A lysine on one strand of the preprotein translocase subunit SecB sits where both chains of an antibody Fv meet the target. In the starting design, it forms a salt bridge with a heavy-chain glutamate and hydrogen bonds with the light chain.

Target sequence: MNQDEIKFQIKHIDILEFSFRHPRRSFPENSPFRFDIQIKHHVNLEEEDILVNSQYSIYYDNDEDPLGKAAISCVYHIVNIQQFVNESGKFTLPEHLITMFNSISISTCRGVLFTLFRGTPLHSVILPIVDPQQVSN

Starting Fv: VH: QVQLVQSGAEVKKPGASVKVSCKASGYTFTYREINWMRQAPGQGLEWMGWILTHGGYKTYADKFQGRVTFTLDTSISTAYMELSRLRSDDTAVYYCARGSEDNIFNLAYWGQGTLVTVSS VL: DVVMTQSPLSLPVTLGQPASISCRSSQSLVDFLGNTLLHWYLQKPGQSPQLLIYLASNRASGVPDRFSGSGSGTDFTLKISRVEAEDVGVYYCMQNVLIPYTFGQGTKLEIK

In silico complex, binder last:
């Protein structure tokens, strides 16, 4: 299916968590930051919503303790979501739509982190471009 | 670490309502789904629904739709489950549960349970 | 609804011997990203459930390494390599990939 045949919109964006430890050391330019991303989906057929809840843990290099965590919820409204429910009640959404929602959610977090880190030692931290279907749990 | 402490046991008559509280405490507080389950005496576990601690989204299992309400008071880190029009088959231990800090998929933390007895 | 079927429902075991519990789901528990949302809980007598295994095979913090989980898709197994007295209770599998979230019927493990 292509996007021109399915109508959807971003209904809400909520920051669920943002926590950050003050760095215990300076970070050289081009420091190797590492990111762990977890995404969980929730379907609300009654409201015709898909919730994409994502958590991001930020590490310096091989450190075991994260520098910080971010979590956001992005809510997508899908017009006539019932078209994706079969007669047995099984809900199946096209893979490219799921990929798009995940990518938008990750990009939203990238923007949030960029804004919150301005004027701090973490000002150069940028959440990288990732394949949203290959994020680890 | 994180603890979920629930309100005490209650005895109710049929037709009444009950409101069970679930207070989170610990060194690290994060926002997650708060799930509610119940367990009738000698029976297995039954999921009732969840509420997100931020954003106000909630889902109720169909069986409870129209009788159950989940609410939050984030200022005191407390979730509530209210079940109305109680019947004798609502007698059960009610549990709240949430995921751990480092994994959004599991239900790692459970409250101690709240016995609700519905009898005439 | 996803039906979760456990086998056996009653499991008497001699101390020190292995135990195995099966859980079968009526449909795949794999989410959009390839995660298997199948979890195992132990409810000891008089206690609330406690997490043993999450995402089919990961031990929760503080769970002894004699517990292991395996399986994928619709067929899952919890194994205890050497049963100890403290392992007595009811074991539940649980899925949270689709609402309503559902539990197996439970497996009561007893020392004989």
């Amino acid at each position: 299916m292509n996007q021109d045949e399915i109508k959807f919109q971003i209904k809400h964006i909520d920051i669920l968590e943002f926590s950050f430890r003050h760095p215990r050391r300076s970070f050289p330019e081009n420091s190797p930051f590492r990111f762990d991303i977890q995404i969980k989906h929730h379907v609300n057929l009654e409201e015709e919503d898909i919730l994409v809840n994502s958590q991001y843990s930020i590490y310096y290099d091989n450190d075991e303790d994260p520098l910080g965590k971010a979590a956001i919820s992005c809510v997508y409204h899908i017009v006539n979501i019932q078209q994706f429910v079969n007669e047995s009640g099984k809900f199946t959404l096209p893979e490219h739509l799921i990929t798009m929602f995940n990518s938008i959610s990750i990009s939203t977090c990238r923007g949030v982190l960029f804004t919150l880190f301005r004027g701090t030692p973490l000002h150069s931290v940028i959440l990288p471009i990732v394949d949203p279907q290959q994020v680890s749990n | 670490q994180v603890q979920l402490v629930q309100s005490g046991a209650e005895v109710k008559k049929p037709g009444a309502s009950v409101k069970v509280s679930c207070k989170a405490s610990g060194y690290t507080f994060t926002y997650r789904e708060i799930n509610w389950m119940r367990q009738a005496p000698g029976q297995g576990l039954e999921w009732m629904g969840w509420i997100l601690t931020h954003g106000g989204y909630k889902t109720y299992a169909d069986k409870f739709q129209g009788r159950v309400t989940f609410t939050l008071d984030t200022s005191i880190s407390t979730a509530y489950m209210e079940l109305s029009r109680l019947r004798s088959d609502d007698t059960a231990v009610y549990y709240c549960a949430r995921g751990s800090e480092d994994n959004i998929f599991n239900l790692a933390y459970w409250g101690q349970g709240t016995l609700v007895t519905v009898s005439s | 609804d996803v039906v979760m079927t456990q086998s056996p429902l009653s499991l008497p075991v001699t101390l020190g011997q292995p135990a195995s519990i099966s859980c079968r789901s009526s449909q795949s528990l794999v989410d959009f990203l390839g995660n298997t949302l199948l979890h195992w809980y132990l409810q000891k007598p008089g206690q609330s459930p406690q997490l043993l295994i999450y995402l089919a095979s990961n031990r929760a913090s503080g769970v002894p390494d004699r517990f292991s989980g395996s399986g994928s898709g619709t067929d899952f197994t919890l194994k205890i390599s050497r049963v100890e007295a403290e392992d007595v209770g009811v074991y539940y599998c649980m899925q949270n990939v689709l609402i309503p979230y559902t539990f197996g019927q439970g497996t009561k493990l007893e020392i004989k």

Numbering runs sequentially along each chain, which makes this lysine K40. Antibody residues are labelled heavy or light, and all others belong to the target. Every structure and binding effect here is a computed estimate that only experiments could confirm. Each trial edits the working design, the best one so far.

## Trial 1: heavy Y31R and heavy Y57V

Together, heavy Y31R and heavy Y57V are predicted to diminish binding sharply. Heavy Y31, in CDR-H1, rests against target L16, while heavy Y57, in CDR-H2, hydrogen bonds to D49 and covers L51 and V75. Valine has neither the hydroxyl nor the reach of tyrosine, a plausible cost, but the variant has no reliable placement in which to check this. The starting Fv remains the working design.

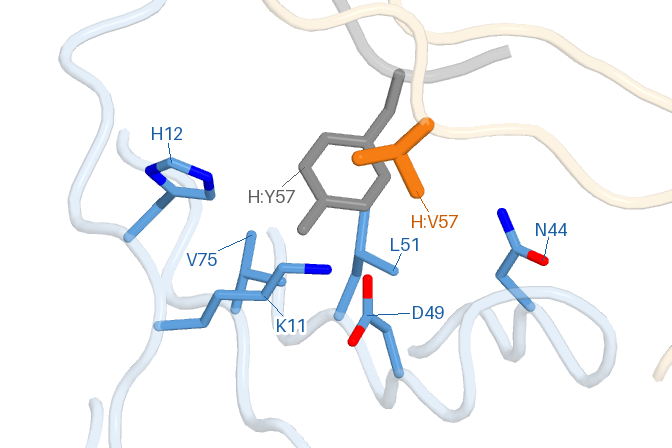
Heavy Y57V is shown near target D49, L51 and V75, with the old side chain gray, the new one orange and target residues blue. Here and below, any dashes link polar atoms that lie close in one sampled model; only those that persist from model to model count as bonds in the text.

## Trial 2: heavy I104P and light N35D

The variant with heavy I104P and light N35D comes out far behind in the prediction. Heavy I104, in CDR-H3, lies along target Q38, I39 and K40, with a backbone hydrogen bond to Q38. Light N35, in CDR-L1, bonds to N137. Proline lacks a backbone NH and restricts loop shape, so it may spoil the fit along this strand, although the new contacts are uncertain.

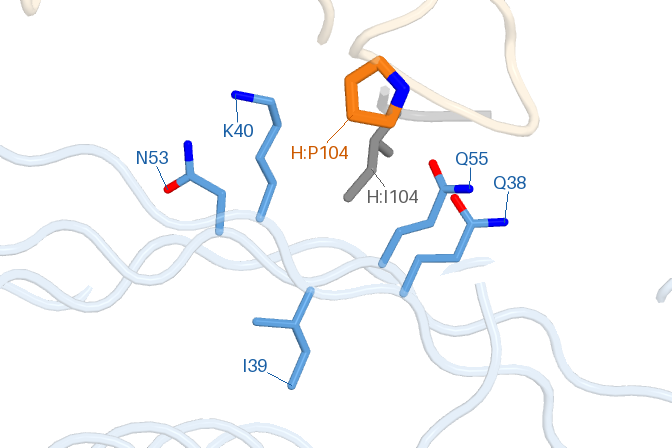
Heavy I104P is overlaid on the earlier pose beside target Q38, I39 and K40.

## Trial 3: heavy T30N and heavy E33Y

Pairing heavy T30N with heavy E33Y is predicted to diminish binding greatly. In CDR-H1, heavy T30 touches target E17, and heavy E33 makes the salt bridge to K40 and a hydrogen bond to H42. Tyrosine removes the charge that complements the lysine and adds bulk. That may account for the loss, but the variant cannot be positioned with confidence.

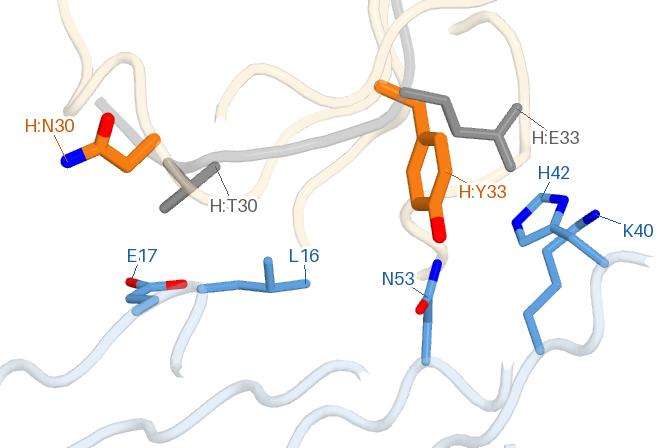
Heavy E33Y and heavy T30N appear on the earlier pose with target E17, K40 and H42.

## Trial 4: heavy R32Q and light L33R

Heavy R32Q with light L33R falls far behind in the prediction. Heavy R32 forms a salt bridge with target E17 and hydrogen bonds to Q55, while light L33 nestles against I39, H41 and Q133. One edit removes a paired charge, and the other brings a charge to a partly nonpolar patch. With the new pose unresolved, either could be responsible.

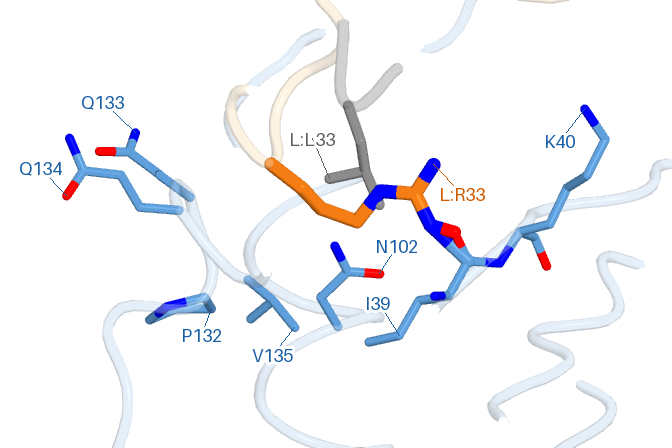
Light L33R is drawn among target I39, N102 and Q133.

## Trial 5: heavy G55Y and heavy Y57N

The CDR-H2 edits heavy G55Y and heavy Y57N are predicted to diminish binding by a wide margin. Heavy G55 only grazes target D14, and a ring there needs much more room. Asparagine is probably too short to replace heavy Y57 against D49, L51 and V75. No dependable structure emerges to test either idea.

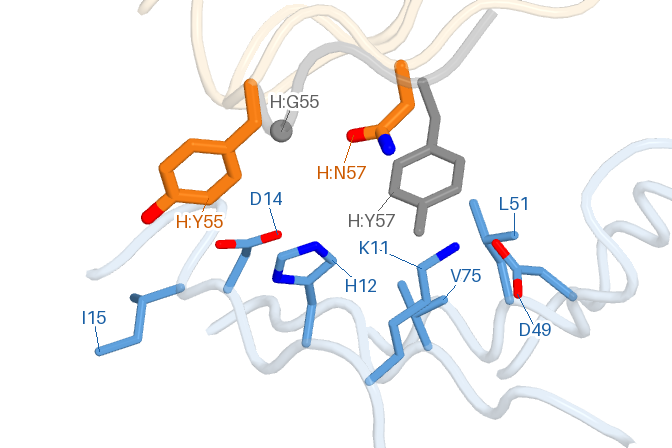
Heavy Y57N and heavy G55Y are laid onto the earlier pose near target D14, D49 and L51.

## Trial 6: heavy Y57V and heavy N103Y

With heavy Y57V and heavy N103Y, the Fv lands far behind in the prediction. Heavy N103, in CDR-H3, has only a glancing contact with target Q38, and where its replacement would sit is unclear. Every variant so far that removes heavy Y57 fares badly, which suggests that its ring and its bond to D49 matter, though none isolates it.

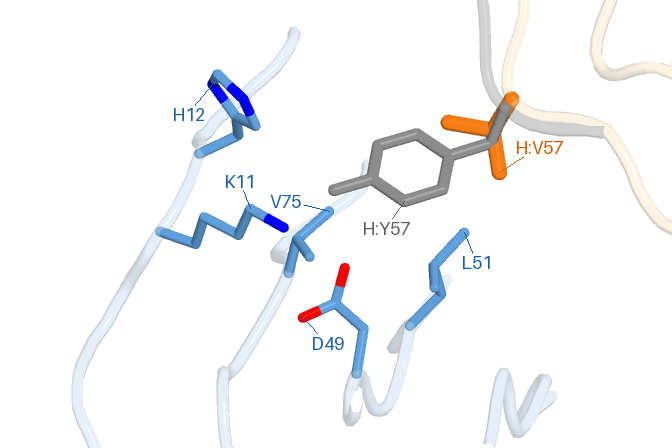
Heavy Y57V is superimposed on the earlier pose beside target D49, L51 and V75.

## Trial 7: heavy E33T and light N35S

Heavy E33T plus light N35S is predicted to diminish binding steeply. Threonine is short and neutral, so it cannot reproduce the salt bridge from heavy E33 to target K40. Serine may also fall short of N137, the partner of light N35. Both are inferences from the old contacts, since the new arrangement is uncertain.

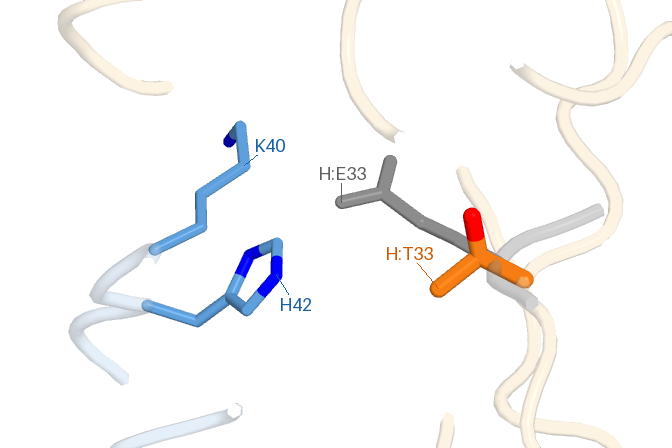
Heavy E33T is set on the earlier pose next to target K40 and H42.

## Trial 8: heavy R32Y and light N35H

The prediction puts heavy R32Y with light N35H far behind. Tyrosine cannot offer target E17 the positive charge of heavy R32 and may not preserve the bond to Q55. Histidine changes the shape of the group facing N137. The variant finds no trustworthy pose, so the effects cannot be separated.

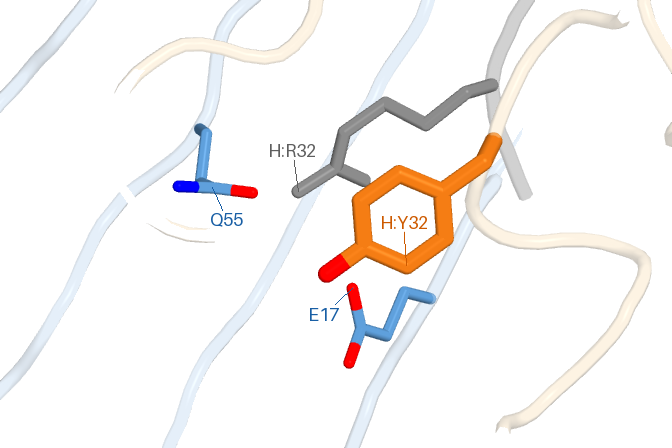
Heavy R32Y is overlaid on the earlier pose with target E17 and Q55.

## Trial 9: heavy E33N and heavy G55R

Combining heavy E33N and heavy G55R is predicted to diminish binding severely. Asparagine can hydrogen bond but, like tyrosine and threonine, gives target K40 no countercharge. Heavy G55 lies near the acidic D14, though the modelled complex is too uncertain to show what arginine does there. The working design is still the starting Fv.

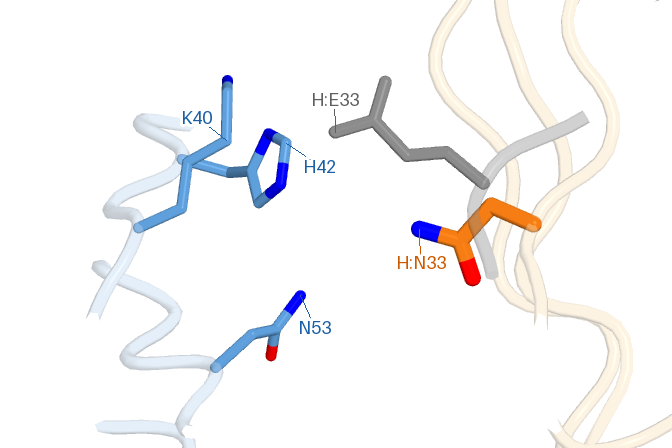
Heavy E33N appears on the earlier pose near target K40, H42 and N53.

## Trial 10: heavy G55R and light F32Q

Heavy G55R with light F32Q comes out far ahead in the prediction. Where glycine hardly reaches the target, heavy R55 forms a salt bridge with D14 and lies against H12 and L51. In CDR-L1, light Q32 keeps the phenylalanine's contact with helix residue I98 and adds hydrogen bonds to T99 and the backbone of E95.

The pose shifts, bringing heavy L52 onto H42 and taking heavy Y57 off V75. Both new side chains find polar partners, so either or both may supply the gain. Both edits enter the working design.

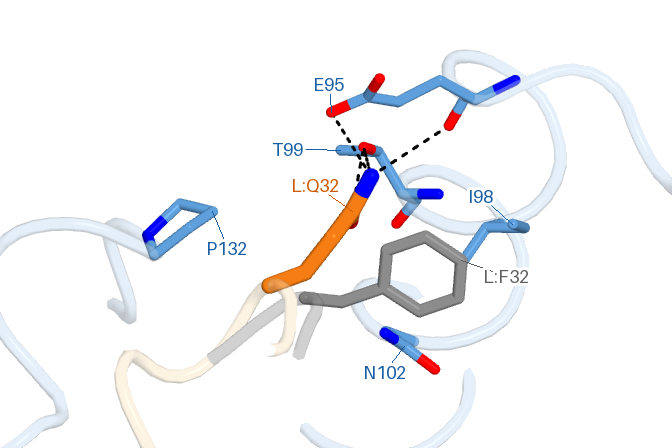
Light F32Q is shown by target E95, I98 and T99, with the old binder laid onto the new pose.

## Trial 11: heavy Y31R and light L33N

Adding heavy Y31R and light L33N is predicted to diminish binding sharply. Heavy R31 turns the tyrosine's hydrogen bond with target E17 into a salt bridge but loses contact with A71 and N53. Light N33 gives up the leucine's packing against I37 and I39 for a hydrogen bond to N102. As the pose shifts, heavy E33 also loses its packing against K40 and H42. Uncovering the isoleucines may be the main cost, and neither edit is kept.

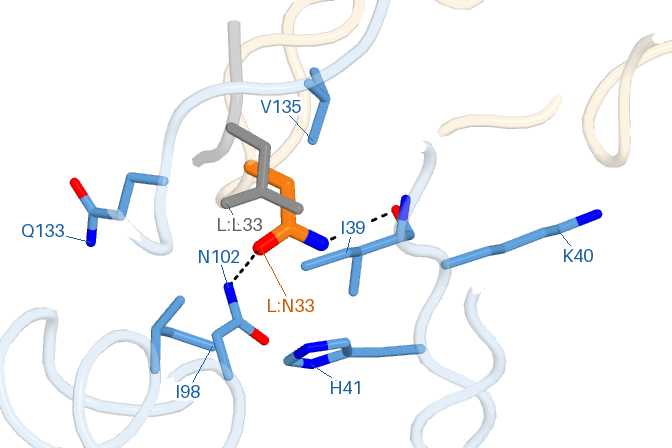
Light L33N is drawn near target I39 and N102, with the old binder placed on the new pose.

## Trial 12: heavy E33Y and light Q32N

Heavy E33Y and light Q32N together come out behind in the prediction. In a shifted pose, heavy Y33 hydrogen bonds to target H42 and N53, but the salt bridge to K40 is gone. Light N32, one methylene shorter than glutamine, still touches I98 but no longer bonds to E95 or T99. Gains elsewhere, including a salt bridge from heavy R32 to E17, apparently do not compensate, and the working design stands.

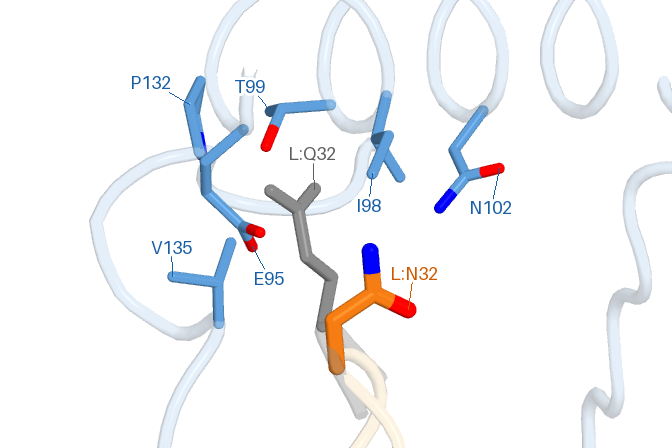
Light Q32N is shown with target E95, I98 and T99.

## Trial 13: heavy W50H and heavy R55S

Heavy W50H alongside heavy R55S is predicted to diminish binding greatly. Heavy W50 leans on target H42, whereas the smaller histidine merely brushes L51. Heavy S55 hydrogen bonds to H12 and D14 but lacks the arginine's salt bridge and its contact with L51. The Fv adopts a different pose, suggesting that these large CDR-H2 side chains help to seat it. Both edits are dropped.

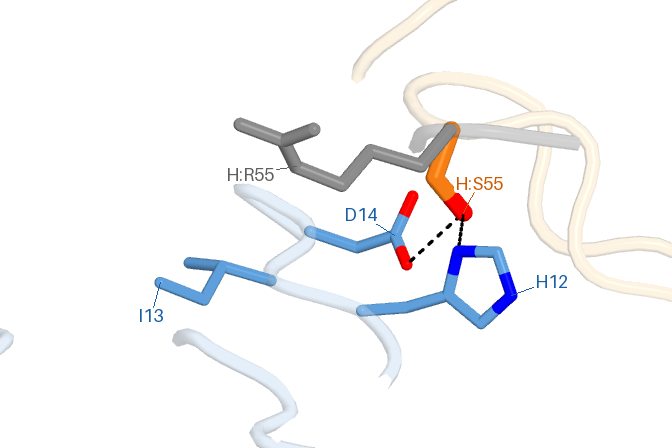
Heavy R55S appears beside target H12 and D14, with the old binder overlaid on the new pose.

## Trial 14: heavy Y31R and light N35H

Heavy Y31R with light N35H is predicted to boost binding. Heavy R31 stays against target L16 and again forms a salt bridge with E17. Light N35 only skims I37 in the working design, while histidine hydrogen bonds to D36 and rests on Q38. Elsewhere, heavy W50 gains contact with K40, and heavy E33 loses its hydrogen bond to H42.

Both edits are carried forward. Each appears earlier in a losing pair, so those losses may owe more to the partner edit or the surrounding design.

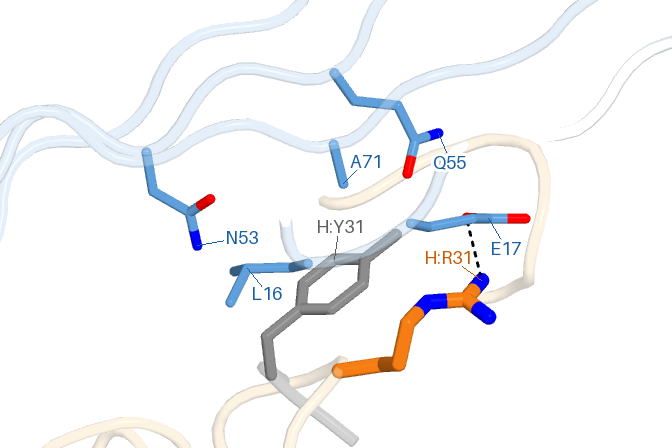
Heavy Y31R is drawn with target L16, E17 and A71.

## Trial 15: heavy Y57V and light D31Y

The variant carrying heavy Y57V and light D31Y ends up behind in the prediction. Heavy V57 retains the tyrosine's contacts with target N44 and L51 but loses H42, V43 and the hydrogen bond to D49. Heavy L52 and heavy R55 also come away from L51. Light D31 scarcely meets the target, and tyrosine there does little more, so the heavy edit is the likelier cause. Neither is kept.

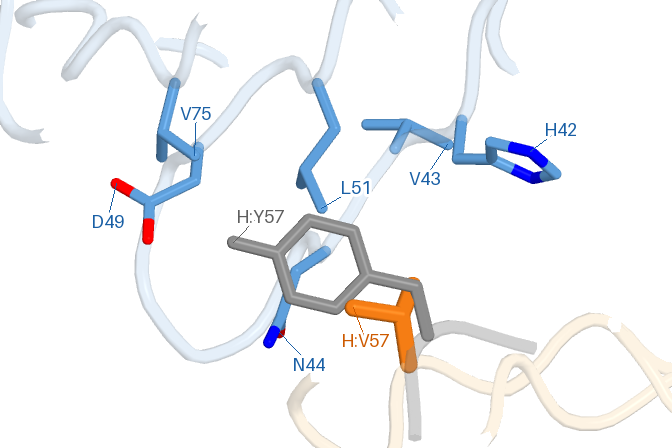
Heavy Y57V is shown among target H42, N44, D49 and L51.

## The final design

The best design is that of trial 14, carrying heavy Y31R, heavy G55R, light F32Q and light N35H. It comes out far ahead of the start in the prediction, with a confidently modelled interface.

Final Fv: VH: QVQLVQSGAEVKKPGASVKVSCKASGYTFTRREINWMRQAPGQGLEWMGWILTHRGYKTYADKFQGRVTFTLDTSISTAYMELSRLRSDDTAVYYCARGSEDNIFNLAYWGQGTLVTVSS VL: DVVMTQSPLSLPVTLGQPASISCRSSQSLVDQLGHTLLHWYLQKPGQSPQLLIYLASNRASGVPDRFSGSGSGTDFTLKISRVEAEDVGVYYCMQNVLIPYTFGQGTKLEIK

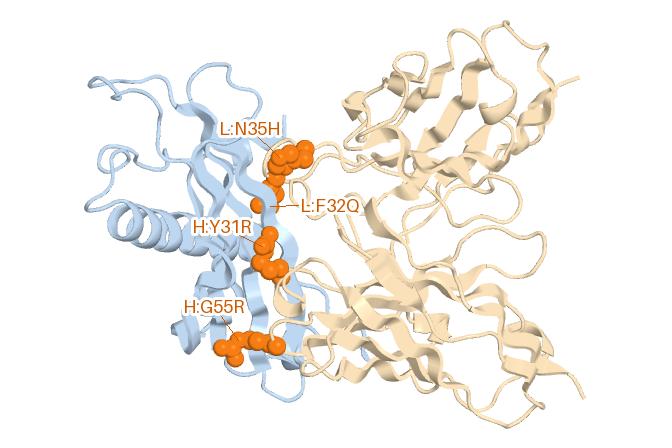
The whole final complex has the target in pale blue, the binder in pale orange and the side chains that differ from the start as orange spheres.

## What this target wants

At the centre, the predictions favor an acid at heavy 33 facing target K40, which is also flanked by heavy W50, heavy F105 and light Y101. Heavy I104 runs along the same strand, held by backbone hydrogen bonds. Large CDR-H2 side chains suit the surface around H42 and L51, notably a tyrosine at heavy 57 that reaches D49.

Around this core, the favored design pairs arginines at heavy 31 and heavy 55 with target E17 and D14, and keeps heavy R32 bonded to Q55. In CDR-L1, it uses glutamine at light 32 to reach T99, leucine at light 33 to cover I37 and I39, and histidine at light 35 to bond to D36.

Because the edits come in pairs, single-position lessons remain inferences. The predictions argue against neutralizing heavy E33 or heavy R32, shrinking heavy W50, heavy R55, heavy Y57 or light Q32, making light L33 polar, and placing proline at heavy 104.